# Mutating a nanobody against a Sphingomonas DUF4878 protein

The target is the DUF4878 domain-containing protein from Sphingomonas sp. SORGH_AS_0879: MNRFVILAIGCVSVGACSKTEKPEDVARAFIVDNAAGRGAEVLERIDPAVRPLAGMMVAAAPKTATSGPPPHGGIKTVEVLDTKTVDPDYAIVETVSHFGDGTEVSRTAKLRRVDGKWYITM

The starting nanobody, numbered sequentially along its chain, is: QVQLQESGGGLVQPGGSLRLSCAASGTTYIFLVMGWYRQAPGKERELVASIITGGFLNYAESVEGRFTISRDNVKNTLYLQMNSLKPEDTAMYYCRDENYDSWGQGTQVTVSS

Predicted starting complex, target first:
Amino acid sequence: MNRFVILAIGCVSVGACSKTEKPEDVARAFIVDNAAGRGAEVLERIDPAVRPLAGMMVAAAPKTATSGPPPHGGIKTVEVLDTKTVDPDYAIVETVSHFGDGTEVSRTAKLRRVDGKWYITM
Amino acid sequence: QVQLQESGGGLVQPGGSLRLSCAASGTTYIFLVMGWYRQAPGKERELVASIITGGFLNYAESVEGRFTISRDNVKNTLYLQMNSLKPEDTAMYYCRDENYDSWGQGTQVTVSS
């Protein structure tokens, strides 16, 4: 009787979270949203523990998308080179962004899992 | 190890303009929050402007409307456009990376009276 444990807890997130969003998917989306100037989407992907610093900085209404042409012809793809899970709640994702003008930029994302969701962290 | 290098300081007349640059190197990590600080002789270092990745901006009250912070993620470079400079803006200006608590060596801005 006492060994019967209900472990069927799925990800039930307000805001249409996919319960299978992986750390590399979060990193890719963050980089794409950041390059597109989608600031509200970017902020929502930042670790809640880091947000007090960012939230103090957005007390005056946050800017959303920029209106100019995207730099370097915009991001065409974000290639994930490696995902390393340091522990169950911490991941490092290595990426290369490929821009329309042929520019390539390497970026390494640190991610932390909070309540079953992955966030960009410091 | 993250390395920050400021440039673009100098001597300018009141009402003039300068553009500061901060080149970041030594890492591929994403910088979430970067900023400019300044320190005048005999005073404490103070925040001038900061930028959150995604373009969210914050300014000290004393510089709002005159200074513009911006960032080029491809060059990994932070900028501070300083317009309508006043003698009170005379200070050593430092670039800071809040993620890794790194500082540059500073660049001097002097606004002549």
């Amino acid at each position: 009787m006492n060994r019967f444990v209900i472990l069927a807890i799925g990800c039930v997130s307000v805001g249409a979270c996919s319960k299978t969003e992986k750390p590399e998917d979060v990193a890719r989306a963050f980089i794409v949203d950041n390059a597109a100037g989608r600031g509200a989407e970017v902020l929502e992907r930042i670790d809640p523990a880091v947000r007090p610093l960012a939230g103090m900085m957005v007390a005056a209404a946050p800017k959303t998308a920029t209106s100019g042409p995207p730099p370097h012809g915009g991001i065409k793809t974000v290639e994930v080179l490696d995902t390393k899970t340091v522990d169950p709640d911490y991941a490092i994702v290595e990426t290369v962004s490929h821009f329309g003008d042929g520019t390539e930029v390497s970026r390494t994302a640190k991610l932390r899992r909070v309540d079953g969701k992955w966030y960009i962290t410091m | 190890q993250v390395q920050l290098q400021e440039s673009g300081g100098g001597l300018v007349q009141p009402g003039g303009s300068l553009r500061l640059s901060c080149a970041a190197s030594g890492t591929t990590y994403i910088f979430l929050v970067m900023g400019w600080y300044r320190q005048a002789p005999g005073k404490e270092r103070e925040l001038v402007a900061s930028i959150i990745t995604g373009g969210f901006l914050n300014y000290a009250e004393s510089v709002e409307g005159r200074f513009t912070i911006s960032r080029d993620n491809v060059k990994n470079t932070l900028y501070l456009q300083m317009n309508s400079l006043k003698p009170e803006d005379t200070a050593m200006y430092y670039c800071r990376d809040e993620n890794y608590d790194s500082w540059g060596q500073g660049t001097q801005v002097t606004v002549s009276s």

All structures and binding outcomes here are computed, not measured.

## Step 1: F31L

What does F31L do in the binder's CDR1?

The variant is predicted to bind far more tightly and becomes the best design so far. Neither side chain touches the target consistently, so this position's contacts do not explain the gain.

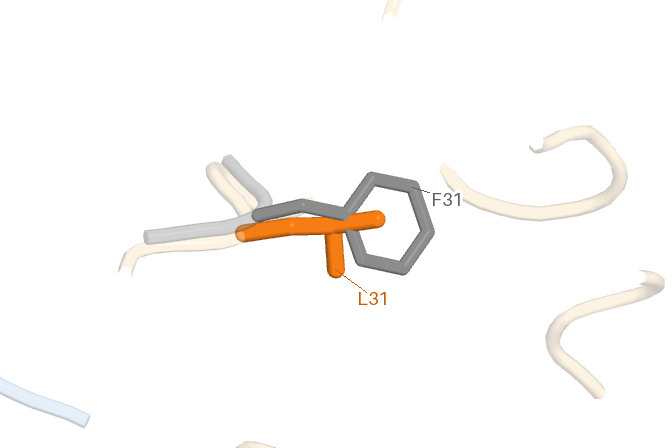
F31L, old side chain gray and new orange, with no target residue (blue in other close-ups) near enough to draw. The close-ups each come from a single predicted structure, whose polar contacts are dashed; the text counts only contacts that most of the models share.

## Step 2: I30T/L32M/S50F/F56I

How does I30T/L32M/S50F/F56I, spanning CDR1 and CDR2, compare?

Predicted binding is far weaker, and the mutations are dropped. Binder I30, L32 and F56 previously met hydrophobic target residues, including F30, I120 and L43 respectively. The variant cannot be placed reliably, and no single mutation can be blamed.

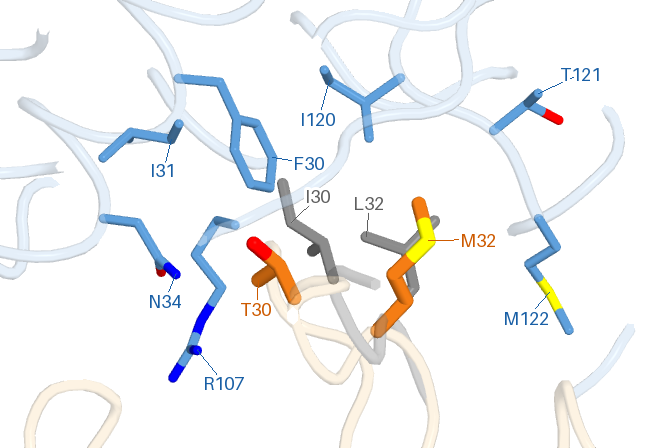
L32M and I30T, overlaid on the earlier pose near target F30, I120 and M122.

## Step 3: I30V

What about I30V alone?

It too is predicted to bind far more weakly and is discarded. The binder's isoleucine rested against target F30, R107 and A109. Valine, one carbon smaller, may underfill that space, though no dependable pose shows this.

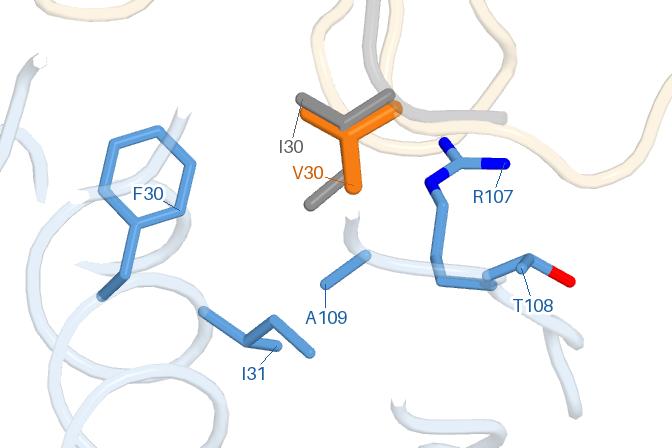
I30V beside target F30, R107 and A109.

## Step 4: T28I/Y29D/I30V/G54D

What happens with T28I/Y29D/I30V/G54D?

The combination is predicted to bind more tightly, and all four mutations carry forward. Binder D29 forms a salt bridge with target K110, while D54 in CDR2 hydrogen-bonds to target N34, which glycine only grazed. Binder I28 loses one hydrogen bond to target T108 but keeps the backbone pairing.

The pose shifts: binder V30 adds target I31 and I120, and binder L31 reaches target I46, I120 and T121. Valine's fit apparently depends on the accompanying mutations, whose contributions cannot be separated.

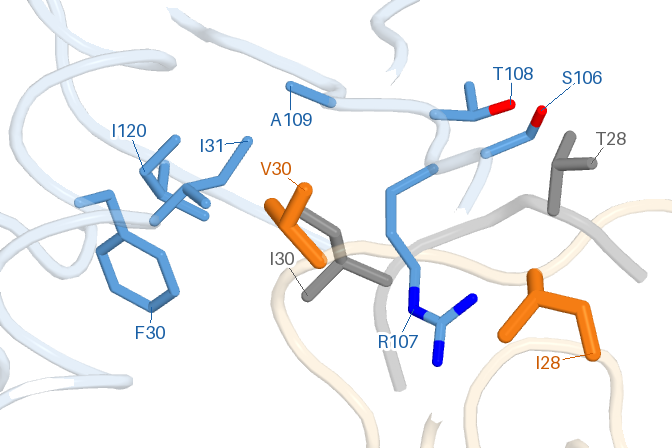
I30V and T28I with target F30, I31, R107, T108 and I120.

## Step 5: L31T/L57E

Where does L31T/L57E lead?

The pair is predicted to bind more weakly and is set aside. Binder L31 nestled among target I46, I120, T121 and M122, whereas the smaller, polar threonine hardly reaches the surface. That loss probably outweighs binder E57's new contact with target K63.

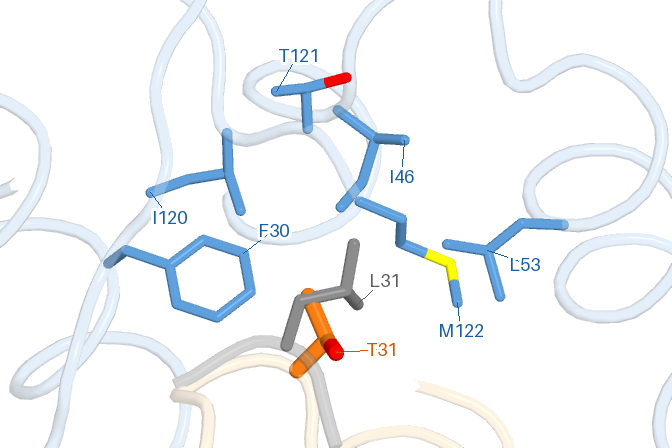
L31T near target I46, I120, T121 and M122.

## Step 6: I28Q/L57W

How does the nanobody respond to I28Q/L57W?

Much weaker binding is predicted, so neither mutation stays. Binder I28 lay against target R107, while binder L57 only brushed target A60. Without a trustworthy pose, contacts cannot reveal the cause.

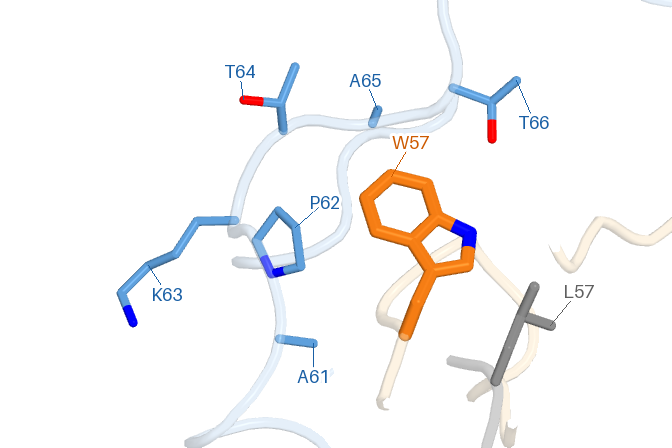
L57W alongside target A61, P62 and K63.

## Step 7: L57T

Does L57T make a difference?

The variant is predicted to bind about as tightly, and leucine stays. Both residues merely skim target A60, suggesting that this CDR2 side chain contributes little here.

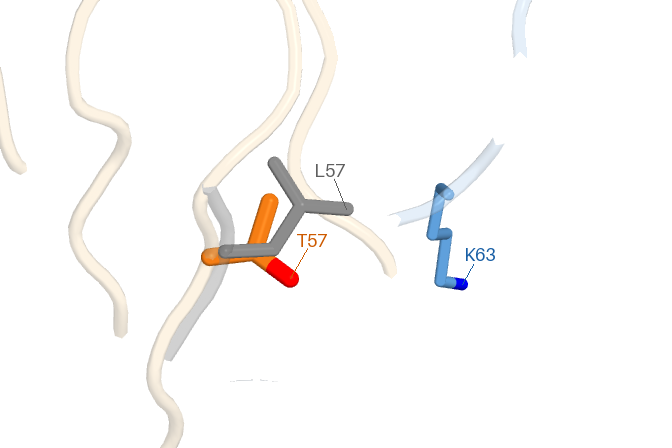
L57T next to target K63.

## Step 8: T53L/N99L

What follows from T53L/N99L, in CDR2 and CDR3?

Predicted binding tightens, making this the best design so far. Binder L53 gives up threonine's hydrogen bond to target N34, keeps target F30 and adds M57. Binder L99 settles against target M122, which asparagine scarcely reached, and binder Y100 joins it. Both leucines plausibly suit these nonpolar partners, but neither is tested alone.

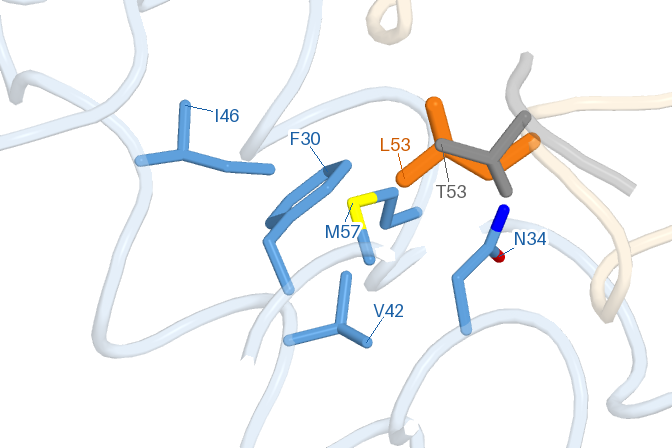
T53L among target F30, N34 and M57.

## Step 9: I28T/L53T

What if I28T/L53T restores two starting threonines?

The result is predicted to bind far more weakly and is rejected. Hydrogen bonds to target T108 and N34 return, but binder residue 28 loses its packing against target R107, and binder residue 53 loses target M57. Packing seems to be worth more here than those polar bonds.

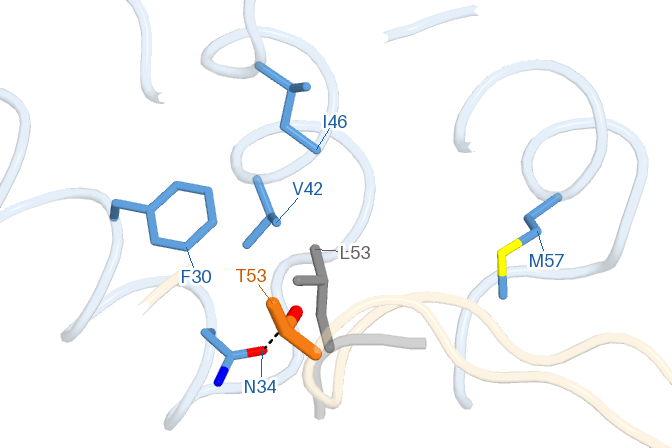
L53T with target F30, N34 and M57.

## Step 10: I28Q

How does I28Q fare by itself?

It is predicted to bind much more weakly, so isoleucine remains. Glutamine keeps the backbone bond to target T108 but no longer lies against R107. The pose shifts, and binder G55 and L57 lose backbone bonds to target K63 and A61. This mutation might therefore suffice to explain step 6.

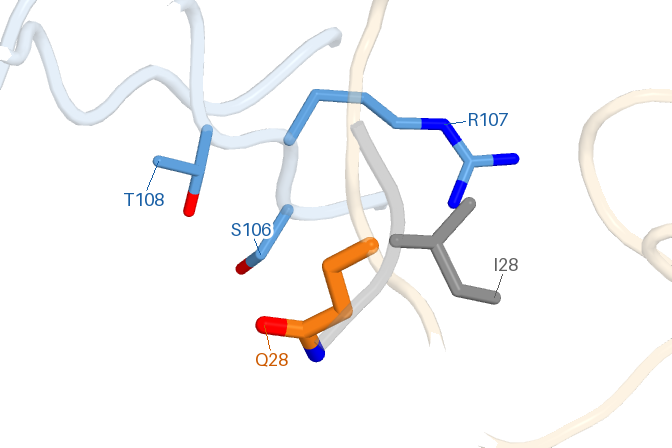
I28Q beside target S106, R107 and T108.

## Step 11: I28W

And I28W, which puts an aromatic ring there?

Binding is predicted to be weaker, and isoleucine again stays. Tryptophan retains both the packing against target R107 and the backbone bond, perhaps explaining why it costs less than glutamine. Its bulk may disturb the fit elsewhere: binder L31, D72 and V74 lose contact with target F30, H72 and F99, respectively.

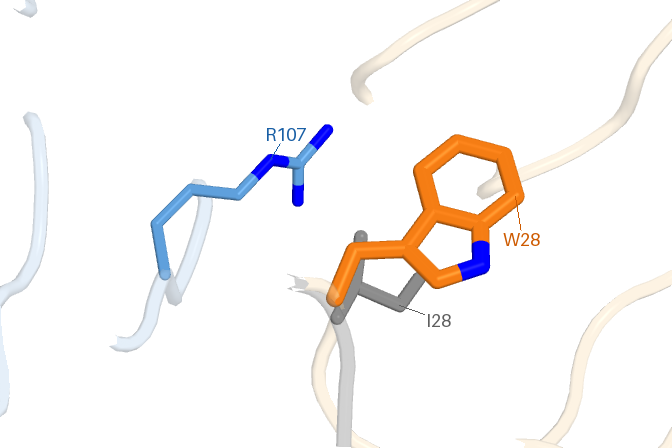
I28W with target R107.

## Step 12: L99V

What does shortening a CDR3 side chain through L99V do?

Predicted binding is essentially unchanged, and leucine is retained. Valine still meets target M122 and adds target L53. The binder's L31, D72 and V74 contacts lost in step 11 vanish here too, so those losses alone are unlikely to explain that result.

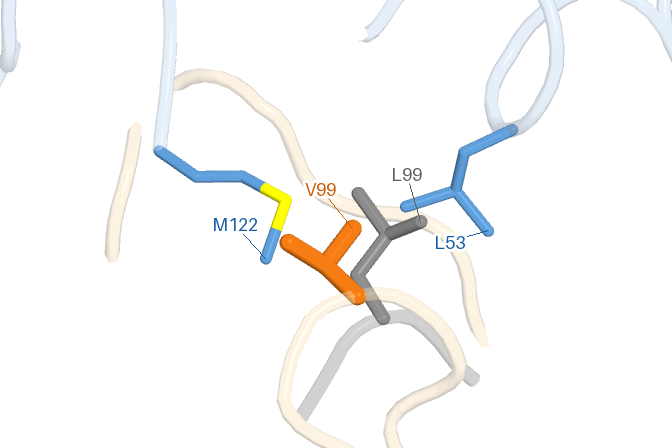
L99V near target L53 and M122.

## Step 13: V30A

What is the effect of V30A?

The alanine variant is predicted to bind far more weakly and is dropped. Binder V30 sat among target F30, I31, R107, A109 and I120. A lone methyl group probably cannot fill this largely hydrophobic pocket, although the variant's pose is uncertain.

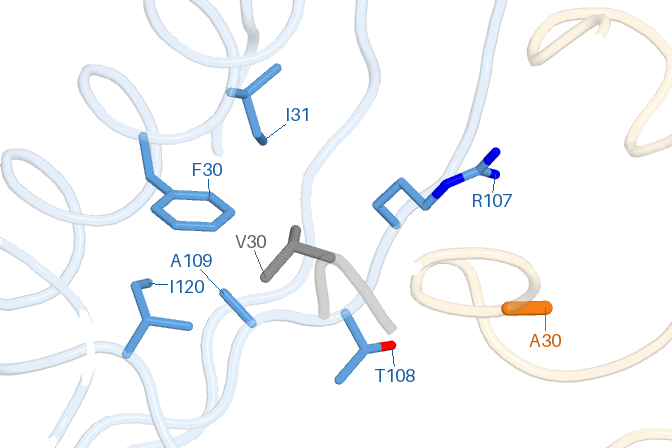
V30A, overlaid on the earlier pose among target F30, I31, A109 and I120.

## Step 14: L57W/L99W

How do the two tryptophans of L57W/L99W compare with the leucines?

They give far weaker predicted binding and are not kept. Binder W57 still touches target K63 but loses the backbone bond to A61. Binder W99 reaches target V50 and L53 as well as M122, yet binder Y100 loses M122 and binder I52 loses target M56. Crowding is plausible, from either mutation or both.

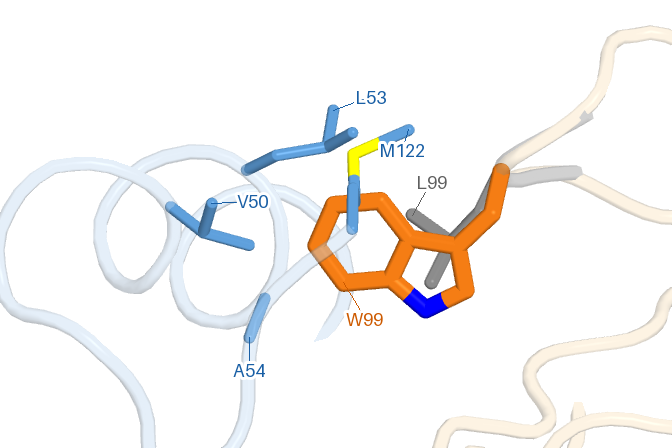
L99W beside target V50, L53 and M122.

## Step 15: D29Q/V30L

What comes of D29Q/V30L in CDR1?

This pair is predicted to bind far more weakly and is discarded. The nanobody adopts a different pose, without the salt bridge to target K110 or any stable contact from binder L30. The missing charge, leucine's different shape, or both could be responsible.

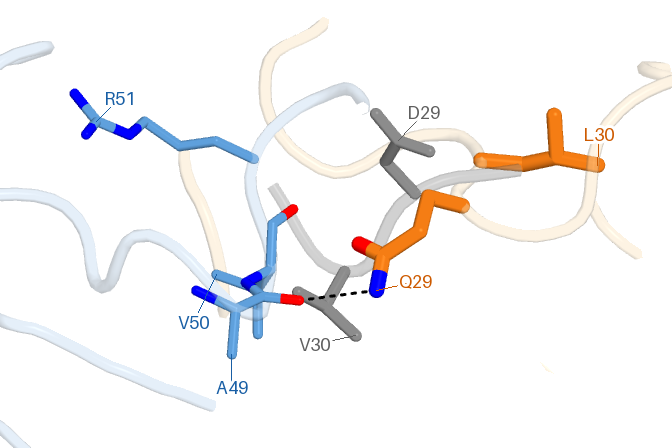
V30L and D29Q, with the old binder overlaid on the new pose, near target A49, V50 and R51.

## Step 16: D29T/Y100R

How do the charge changes of D29T/Y100R play out?

The variant is predicted to bind far more weakly, leaving the best design so far unchanged. Binder D29 and Y100 both engaged target K110. In the new, different pose, binder T29 has no lasting contact and R100 only grazes target P52. Removing a negative charge and adding a positive one near that lysine probably disfavors the earlier arrangement.

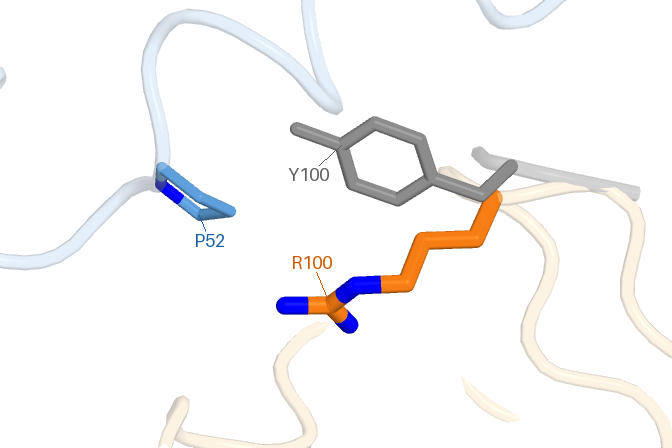
Y100R, with the old binder overlaid on the new pose, near target P52.

## What this target wants

The best design overall carries T28I/Y29D/I30V/F31L/T53L/G54D/N99L and is predicted to bind far more tightly than the starting nanobody, with a confidently modelled interface: QVQLQESGGGLVQPGGSLRLSCAASGTIDVLLVMGWYRQAPGKERELVASIILDGFLNYAESVEGRFTISRDNVKNTLYLQMNSLKPEDTAMYYCRDELYDSWGQGTQVTVSS

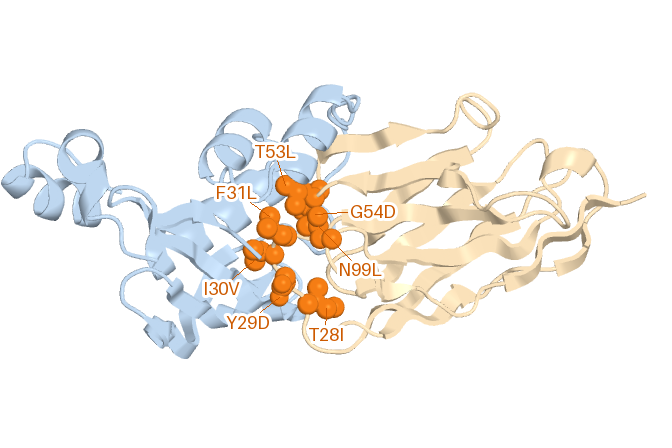
The whole complex, target pale blue and binder pale orange, with side chains changed from the start as orange spheres.

The predictions favor a CDR1 whose backbone pairs with target T108, with isoleucine at binder position 28 against target R107 and aspartate at 29 facing target K110. In this setting they favor valine at binder position 30 and leucine at 31 for the hydrophobic surface around target F30 and I120.

In CDR2, the favored design places leucine at 53 against target F30 and M57, and aspartate at 54 beside target N34, while binder residues 55 and 57 make backbone bonds to a target loop. In CDR3, leucine or valine at 99 and tyrosine at 100 cover target M122. Framework residues D72, N73, V74 and N76 extend the interface around target H72 and R107.

The predictions disfavor glutamine or tryptophan at binder position 28 and alanine at 30. On evidence from combined mutations only, they also discourage threonine at 31 or 53, paired tryptophans at 57 and 99, and removing the negative charge at 29.